Mutating a minibinder against a GDSL esterase/lipase

The target is a GDSL esterase/lipase from Panicoideae, possibly a single domain of the full protein: MMPKVVSELASVVSELQDIGVSKVMVNTLQPFGCSAWQARRRNYESCNDDGNALSDKHNTELRDRLGDDDDDVMLLDLNSVFMDMVAPRQEGSTLAAQFTERLRPCCEGVGDDGYCGLDQQFTLCDRPDQYFYWDDFYPTHAGWRAVMRILQGPIMAFLGISNLNHF

The starting design is a minibinder of 72 residues: SPLKEDGLYYFIFIHIIRKSTGEKIAVITVGASEENDEETLERHKRVAEEFLSLFLEILGDPDAEVTLKIIT

Structure prediction before any mutation:
Amino acid sequence: MMPKVVSELASVVSELQDIGVSKVMVNTLQPFGCSAWQARRRNYESCNDDGNALSDKHNTELRDRLGDDDDDVMLLDLNSVFMDMVAPRQEGSTLAAQFTERLRPCCEGVGDDGYCGLDQQFTLCDRPDQYFYWDDFYPTHAGWRAVMRILQGPIMAFLGISNLNHF
Amino acid sequence: SPLKEDGLYYFIFIHIIRKSTGEKIAVITVGASEENDEETLERHKRVAEEFLSLFLEILGDPDAEVTLKIIT
């Protein structure tokens, strides 16, 4: 059964095309089980397979609905790139190697009720450029730049712009 | 779980009009949230703005017209 979210996304893409949007890029969902939020319960040592199954289900349905049928619609695969950074299948990933902390966030909530930015209930790491995650869900600047270094080629090809590396 | 069928979710819509051609581009993402209060949605929007900033570096059109919206 397709979740209502994927049906809504497909409807929005079609509507945008009908009103003259020439290129539509849809981001895949990042791996939820490999978020810092889910990994916290595993002492930041591993991803939660059940959480990843939820984001994988969404992304599979998204690909079934929007993948490969239209040159003017592209799925930008954030999921695969995040996985390569935080849970690489093979030793030696060059970009992932810059991150000494792949799952633990630089801005970490303290205690059951703490979260990044909550007054006196979070800690900050010393070296943010060595952390993939800034907070429970979102990359650091270094994390985002690493992701975009992988994705910039596909993005430029899709948009028909010069293939100059920016990251 | 924010991704369950009855969970709270949001859409980020980025609409870009390239100056040189008038070409319209959309970038869409979905996210899940445990809360839809104003402070939480503003945080999601700020993160989307970071992605947008990097996307605009790739685009290389400083005069492009850009709209970013978050919808629940």

All structures and binding outcomes here are computed predictions, and none comes from an experiment.

The site centers on a target strand running from Lys23 to Asn27, which pairs with the binder's second strand through backbone hydrogen bonds. The binder's first strand lies against a target helix bearing Val5, Glu8, Leu9 and Val12. The binder's helix covers a largely hydrophobic patch that includes target Tyr138, Trp144, Met148, Ile155 and Phe167. Each step makes one mutation in the current lead, meaning the best design so far, and is judged against it.

Step 1 is Val27Ala, in the binder's second strand, where the valine rests against target Met25. For this variant, we'd expect binding to be much weaker than the starting design's, so the mutation is dropped. The binder shifts on the target, with Ala27 now making backbone hydrogen bonds to target Lys23 and Met25, and binder Tyr10 loses its hydrogen bond to target Tyr138. The cost may come from this rearrangement more than from the smaller side chain itself.

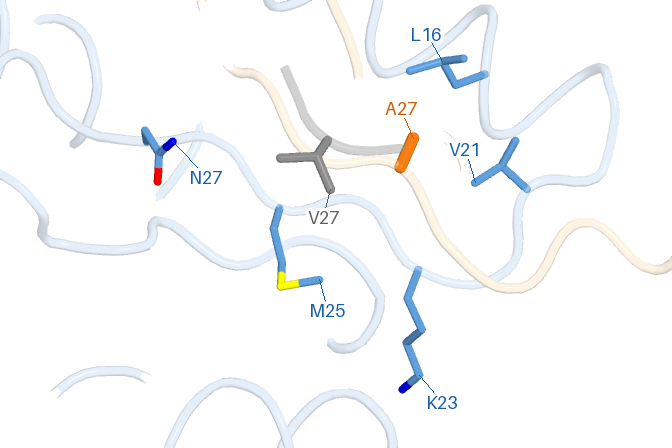
Val27Ala near target Lys23, Met25 and Asn27, with the old side chain in gray, the new one in orange and target residues in blue. These views use one predicted model apiece and draw its polar contacts as dashes; a bond that most other predictions lack is treated as absent in the text.

Step 2 is Glu50Ile, in the binder's helix. The glutamate hydrogen-bonds to target His141 and lies against both that residue and Trp144. In the model, the variant behaves as a binder equivalent to the current lead, and it is not kept. Isoleucine still touches both rings but cannot make the hydrogen bond, which suggests that the bond adds little.

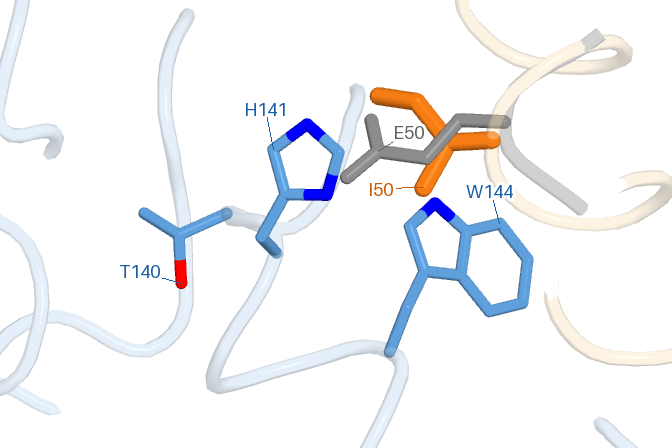
Glu50Ile with target Thr140, His141 and Trp144.

Step 3 is Val47Gly, which removes a helix side chain that leans on target Tyr138. The predicted change in binding is an increase, and the variant becomes the current lead. Gly47 only grazes target Tyr138 and Trp144, but contacts change elsewhere. Binder Tyr9 trades target Val5 for Leu29, binder Phe11 reaches target His58, and binder Phe13 reaches target Leu9, while binder Tyr10 loses its hydrogen bond to target Tyr138. Glycine usually destabilizes a helix, but here the loss of bulk may let the binder settle more comfortably.

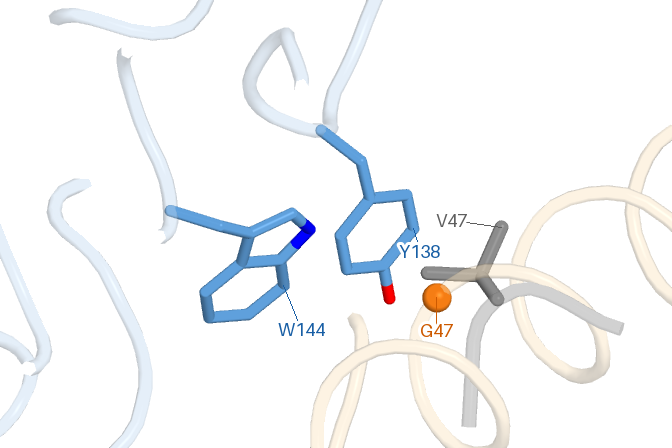
Val47Gly with target Tyr138 and Trp144.

Step 4 is Arg43Glu, a charge reversal in the helix. The arginine forms a salt bridge with target Asp136 and touches Asp135 and Phe137. The mutation leaves computed affinity about where it was, so arginine stays. The glutamate sits against the same target residues, placing its negative charge near both aspartates, and binder Asp37 gains a hydrogen bond to target Tyr115. That bond may offset the repulsion, or charge may simply matter little here.

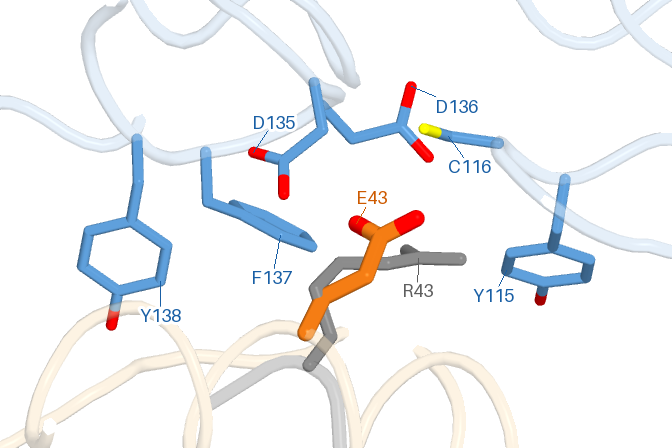
Arg43Glu with target Tyr115, Asp135, Asp136 and Phe137.

Step 5 is Ala26Val, in the second strand. The alanine touches target Val24, and its backbone pairs with target Lys23 and Met25. We'd expect this variant to bind on par with the current lead, and it is set aside. Valine preserves the pairing and meets target Leu16 and Val21, while binder Ile25 exchanges target Leu159 for Lys23. The gains and losses appear to balance.

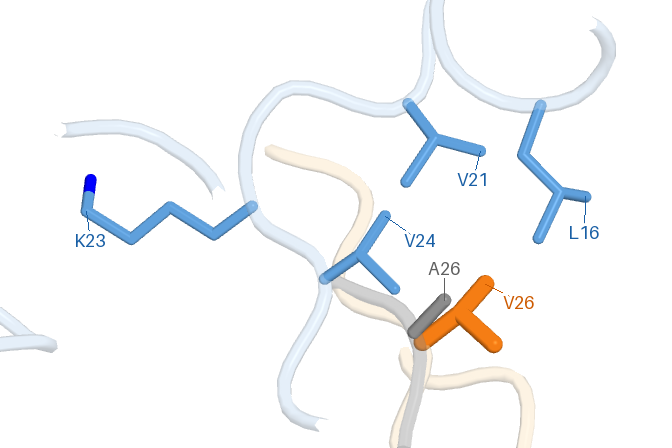
Ala26Val with target Leu16, Val21, Lys23 and Val24.

Step 6 is Phe13Ile, in the first strand, where the ring contacts target Leu9 and Val12. The variant is modelled as an equivalent binder, so phenylalanine remains. Isoleucine keeps target Val12 and touches Leu16 in place of Leu9. This aliphatic face of the target helix seems to accept either hydrophobic shape.

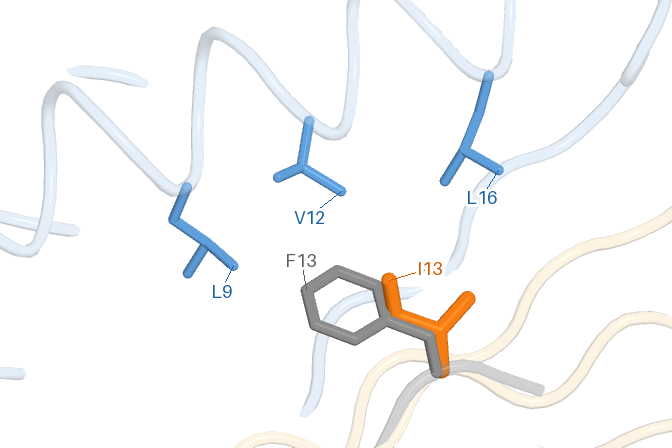
Phe13Ile with target Leu9, Val12 and Leu16.

Step 7 is Glu5Arg, in the loop near the binder's amino terminus, where the glutamate only brushes target Leu54. Essentially no change in binding is predicted, and the current lead stands. The arginine finds no lasting partner on the target. With so little contact before or after, the reversed charge probably has little to act on.

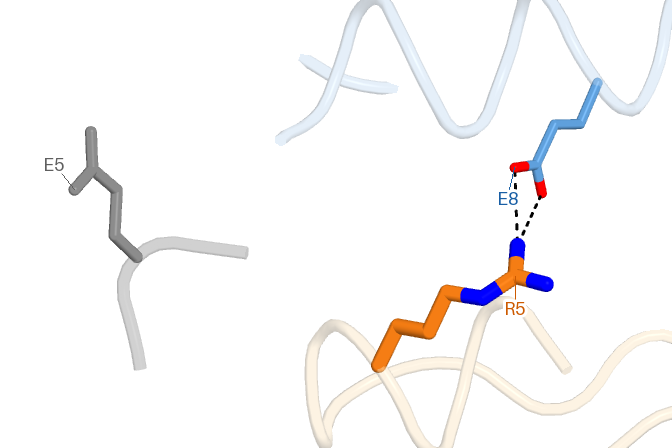
Glu5Arg with target Glu8, the old binder superimposed on the new pose.

Step 8 is Lys24Leu, in the second strand. The lysine lies against target Gly20 and Val21, and its backbone hydrogen-bonds to Ser22. This mutation raises predicted affinity, making Val47Gly+Lys24Leu the current lead. Leucine keeps the same contacts, so they do not explain the gain. A nonpolar side chain may suit this uncharged spot better, but the binder's distant amino-terminal loop also rearranges: its Leu3 leaves target Phe32 and Leu54 for Glu8, and its Glu5 hydrogen-bonds to the backbone of target Val5 while nearing the like-charged Glu61.

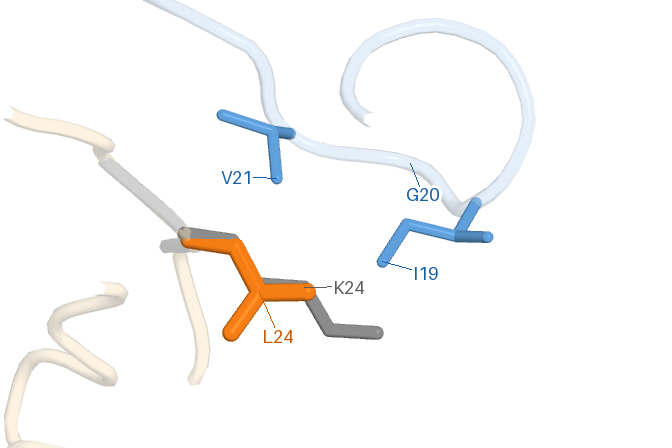
Lys24Leu with target Ile19, Gly20 and Val21.

Step 9 is Tyr10Asn, in the first strand. In the current lead, the tyrosine rests against target Val5 and His58. We'd expect far weaker binding from this variant, and tyrosine is retained. Asparagine makes no sustained contact with the target, and losses appear elsewhere, including the salt bridge from binder Glu34 to target Arg41 and the contact of binder Val27 with target Met25. The large ring probably braces the binder across a gap that a short polar side chain cannot span.

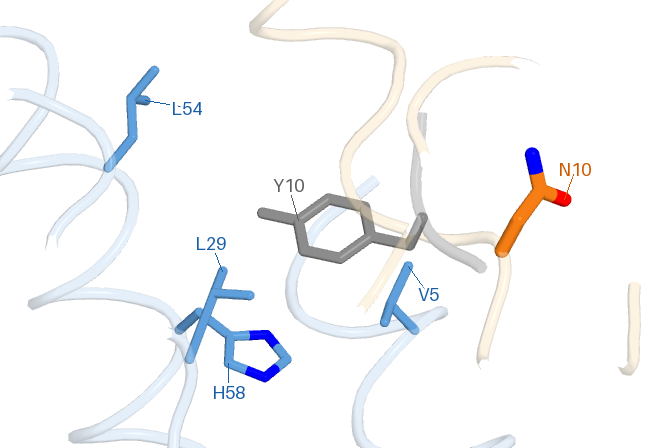
Tyr10Asn with target Val5, Leu29, Leu54 and His58.

Step 10 is Glu50Lys, at a helix position whose glutamate now both touches and hydrogen-bonds to target Trp144. In the model, the variant behaves much like the current lead, and it is not adopted. Lysine stays against target Trp144 and hydrogen-bonds to His141. Acidic, hydrophobic and basic residues have all reached the tryptophan from here, so no particular charge appears necessary.

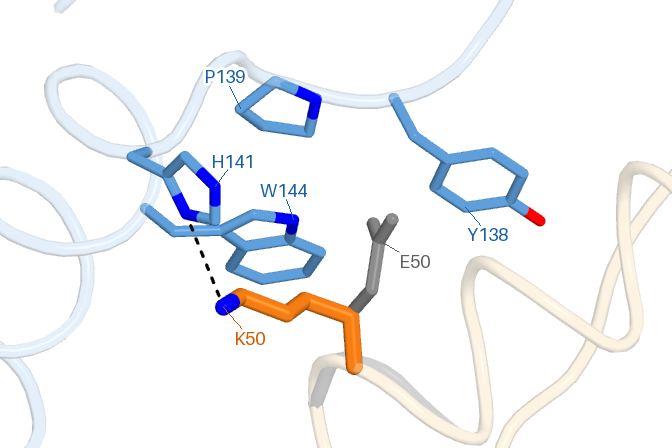
Glu50Lys with target Tyr138, Pro139, His141 and Trp144.

Step 11 is Phe51Lys, also in the helix. The phenylalanine nestles among target Met25, Asn27, Leu76, Trp144 and Met148. The predicted change in binding is a large decrease, and the mutation is discarded. Of those partners, lysine retains only Trp144, and binder Glu50 loses its hydrogen bond to that residue. The likely reason is that a flexible, charged chain cannot fill a mostly hydrophobic pocket as the ring does, and is costly to bury.

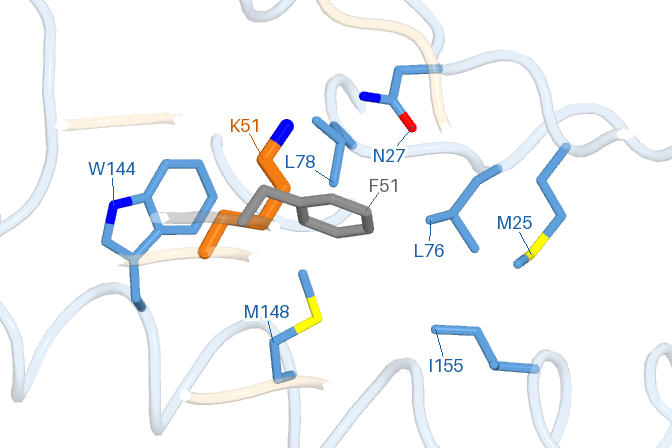
Phe51Lys with target Met25, Asn27, Leu76, Trp144 and Met148.

Step 12 is Ala26Phe. This second-strand alanine now touches target Leu16 as well as Val24. The mutation keeps modelled affinity roughly unchanged, so alanine stays. The ring adds target Val21 and the backbone pairing survives, but binder Ile14 and Ile16 both lose contact with target Leu16. As with valine, extra bulk seems to redistribute the packing without improving it.

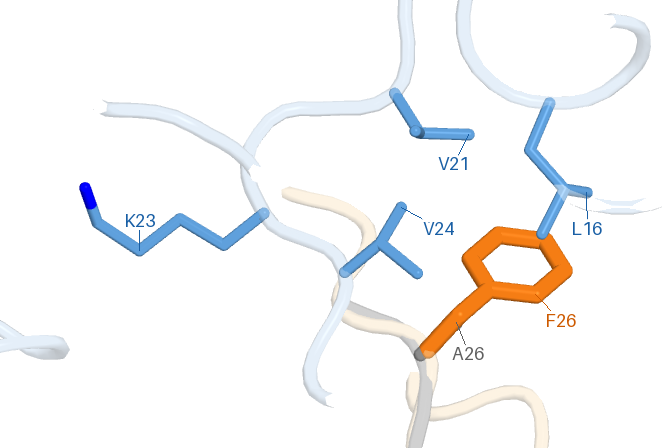
Ala26Phe with target Leu16, Val21, Lys23 and Val24.

Step 13 is Val27Ser, at the second-strand valine that contacts target Met25. For this variant, we'd expect binding on par with the current lead's, and it is not carried forward. Serine hardly reaches target Met25, and binder Ala26 loses touch with target Leu16. Since this small residue is tolerated, size alone is unlikely to explain the alanine result. That mutation was made in the starting design, which may have been more prone to shifting.

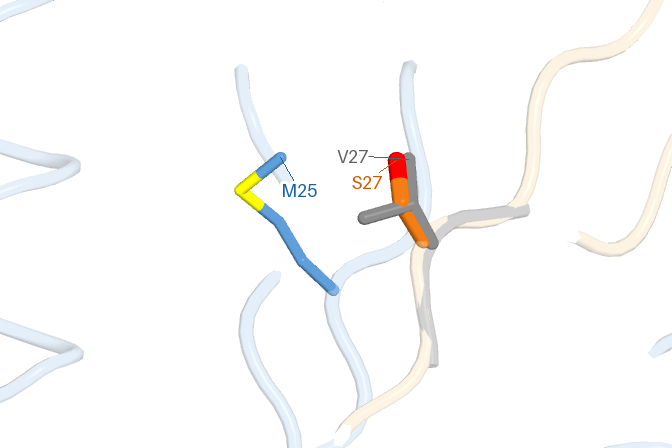
Val27Ser with target Met25.

Step 14 is Glu39Phe, in the helix, where the glutamate makes only glancing contact with target Tyr115. The variant is predicted to behave as an equivalent binder, leaving the current lead in place. The new ring does settle against target Tyr115, while binder Thr29 loses its hydrogen bond to target Asn27 but stays in contact. An aromatic contact at the rim may be worth little, or the two changes may cancel.

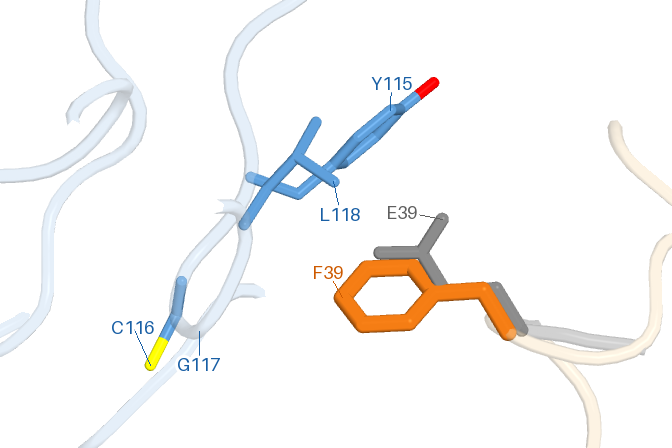
Glu39Phe with target Tyr115, Cys116, Gly117 and Leu118.

Step 15 is Val27Leu, which lengthens the second-strand side chain lying on target Met25. The computed change in binding is negligible, and valine is kept. Leucine touches the same methionine and gains no new partner. Together with serine, it suggests that the current lead depends little on this side chain.

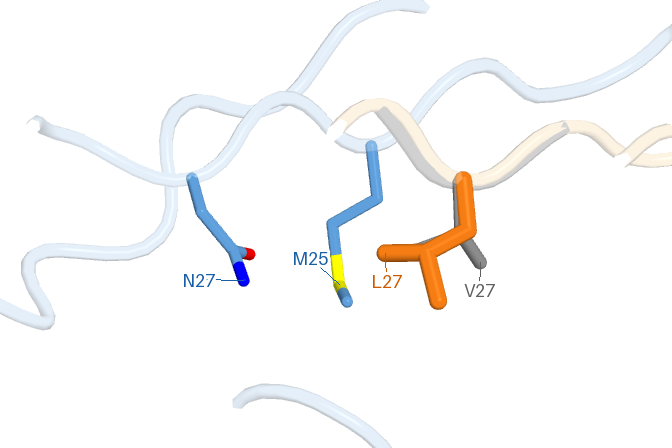
Val27Leu with target Met25 and Asn27.

Step 16 is Ala32Leu, in the second strand, where the alanine touches target Leu29. The mutation leaves predicted affinity about the same and is not taken up. Leucine extends to target Phe32 while keeping Leu29. Elsewhere, binder Tyr10 and Glu34 gain contacts with target Leu29 and Trp37 respectively, but binder Ile12 and Ile71 lose target Glu8, so the exchange is probably an even one.

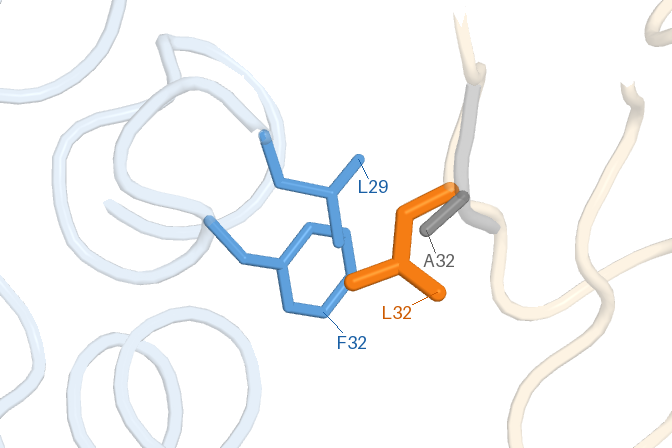
Ala32Leu with target Leu29 and Phe32.

The best design overall is Val47Gly+Lys24Leu, which has a confidently modelled interface and is predicted to bind far better than the starting design: SPLKEDGLYYFIFIHIIRKSTGELIAVITVGASEENDEETLERHKRGAEEFLSLFLEILGDPDAEVTLKIIT

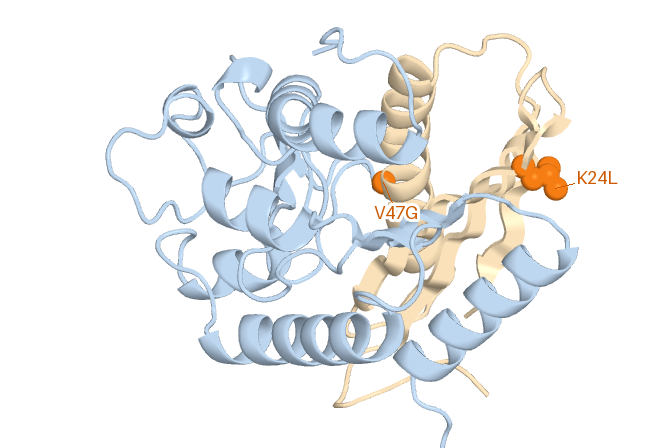
The whole final complex, with the target in pale blue, the binder in pale orange and the side chains that differ from the start as orange spheres.

Against this target, the predictions favor a binder that pairs with the target strand and covers the hydrophobic surfaces beside it. The backbones of binder positions 24, 26 and 28 supply the pairing with target Ser22, Lys23, Met25 and Asn27. The clearest side-chain preferences are for the aromatic residues at binder position 10, against target Val5 and His58, and position 51, in the pocket around target Leu76, Trp144 and Met148. Binder Ile12, Ile14 and Ile16 line the target helix from Glu8 to Leu16, and binder Leu54, Phe55 and Ile58 cover the patch around target Met148, Ile155 and Phe167, although no step tests those positions.

The predictions also favor glycine over valine at binder position 47 and leucine over lysine at 24. They are largely indifferent to charge at 5, 43 and 50, to isoleucine at 13, and to added hydrophobic bulk at 26, 27, 32 and 39. They argue against a short polar residue at 10, a charged residue at 51, and changes that shift the strand pairing, as alanine at 27 does in the starting design.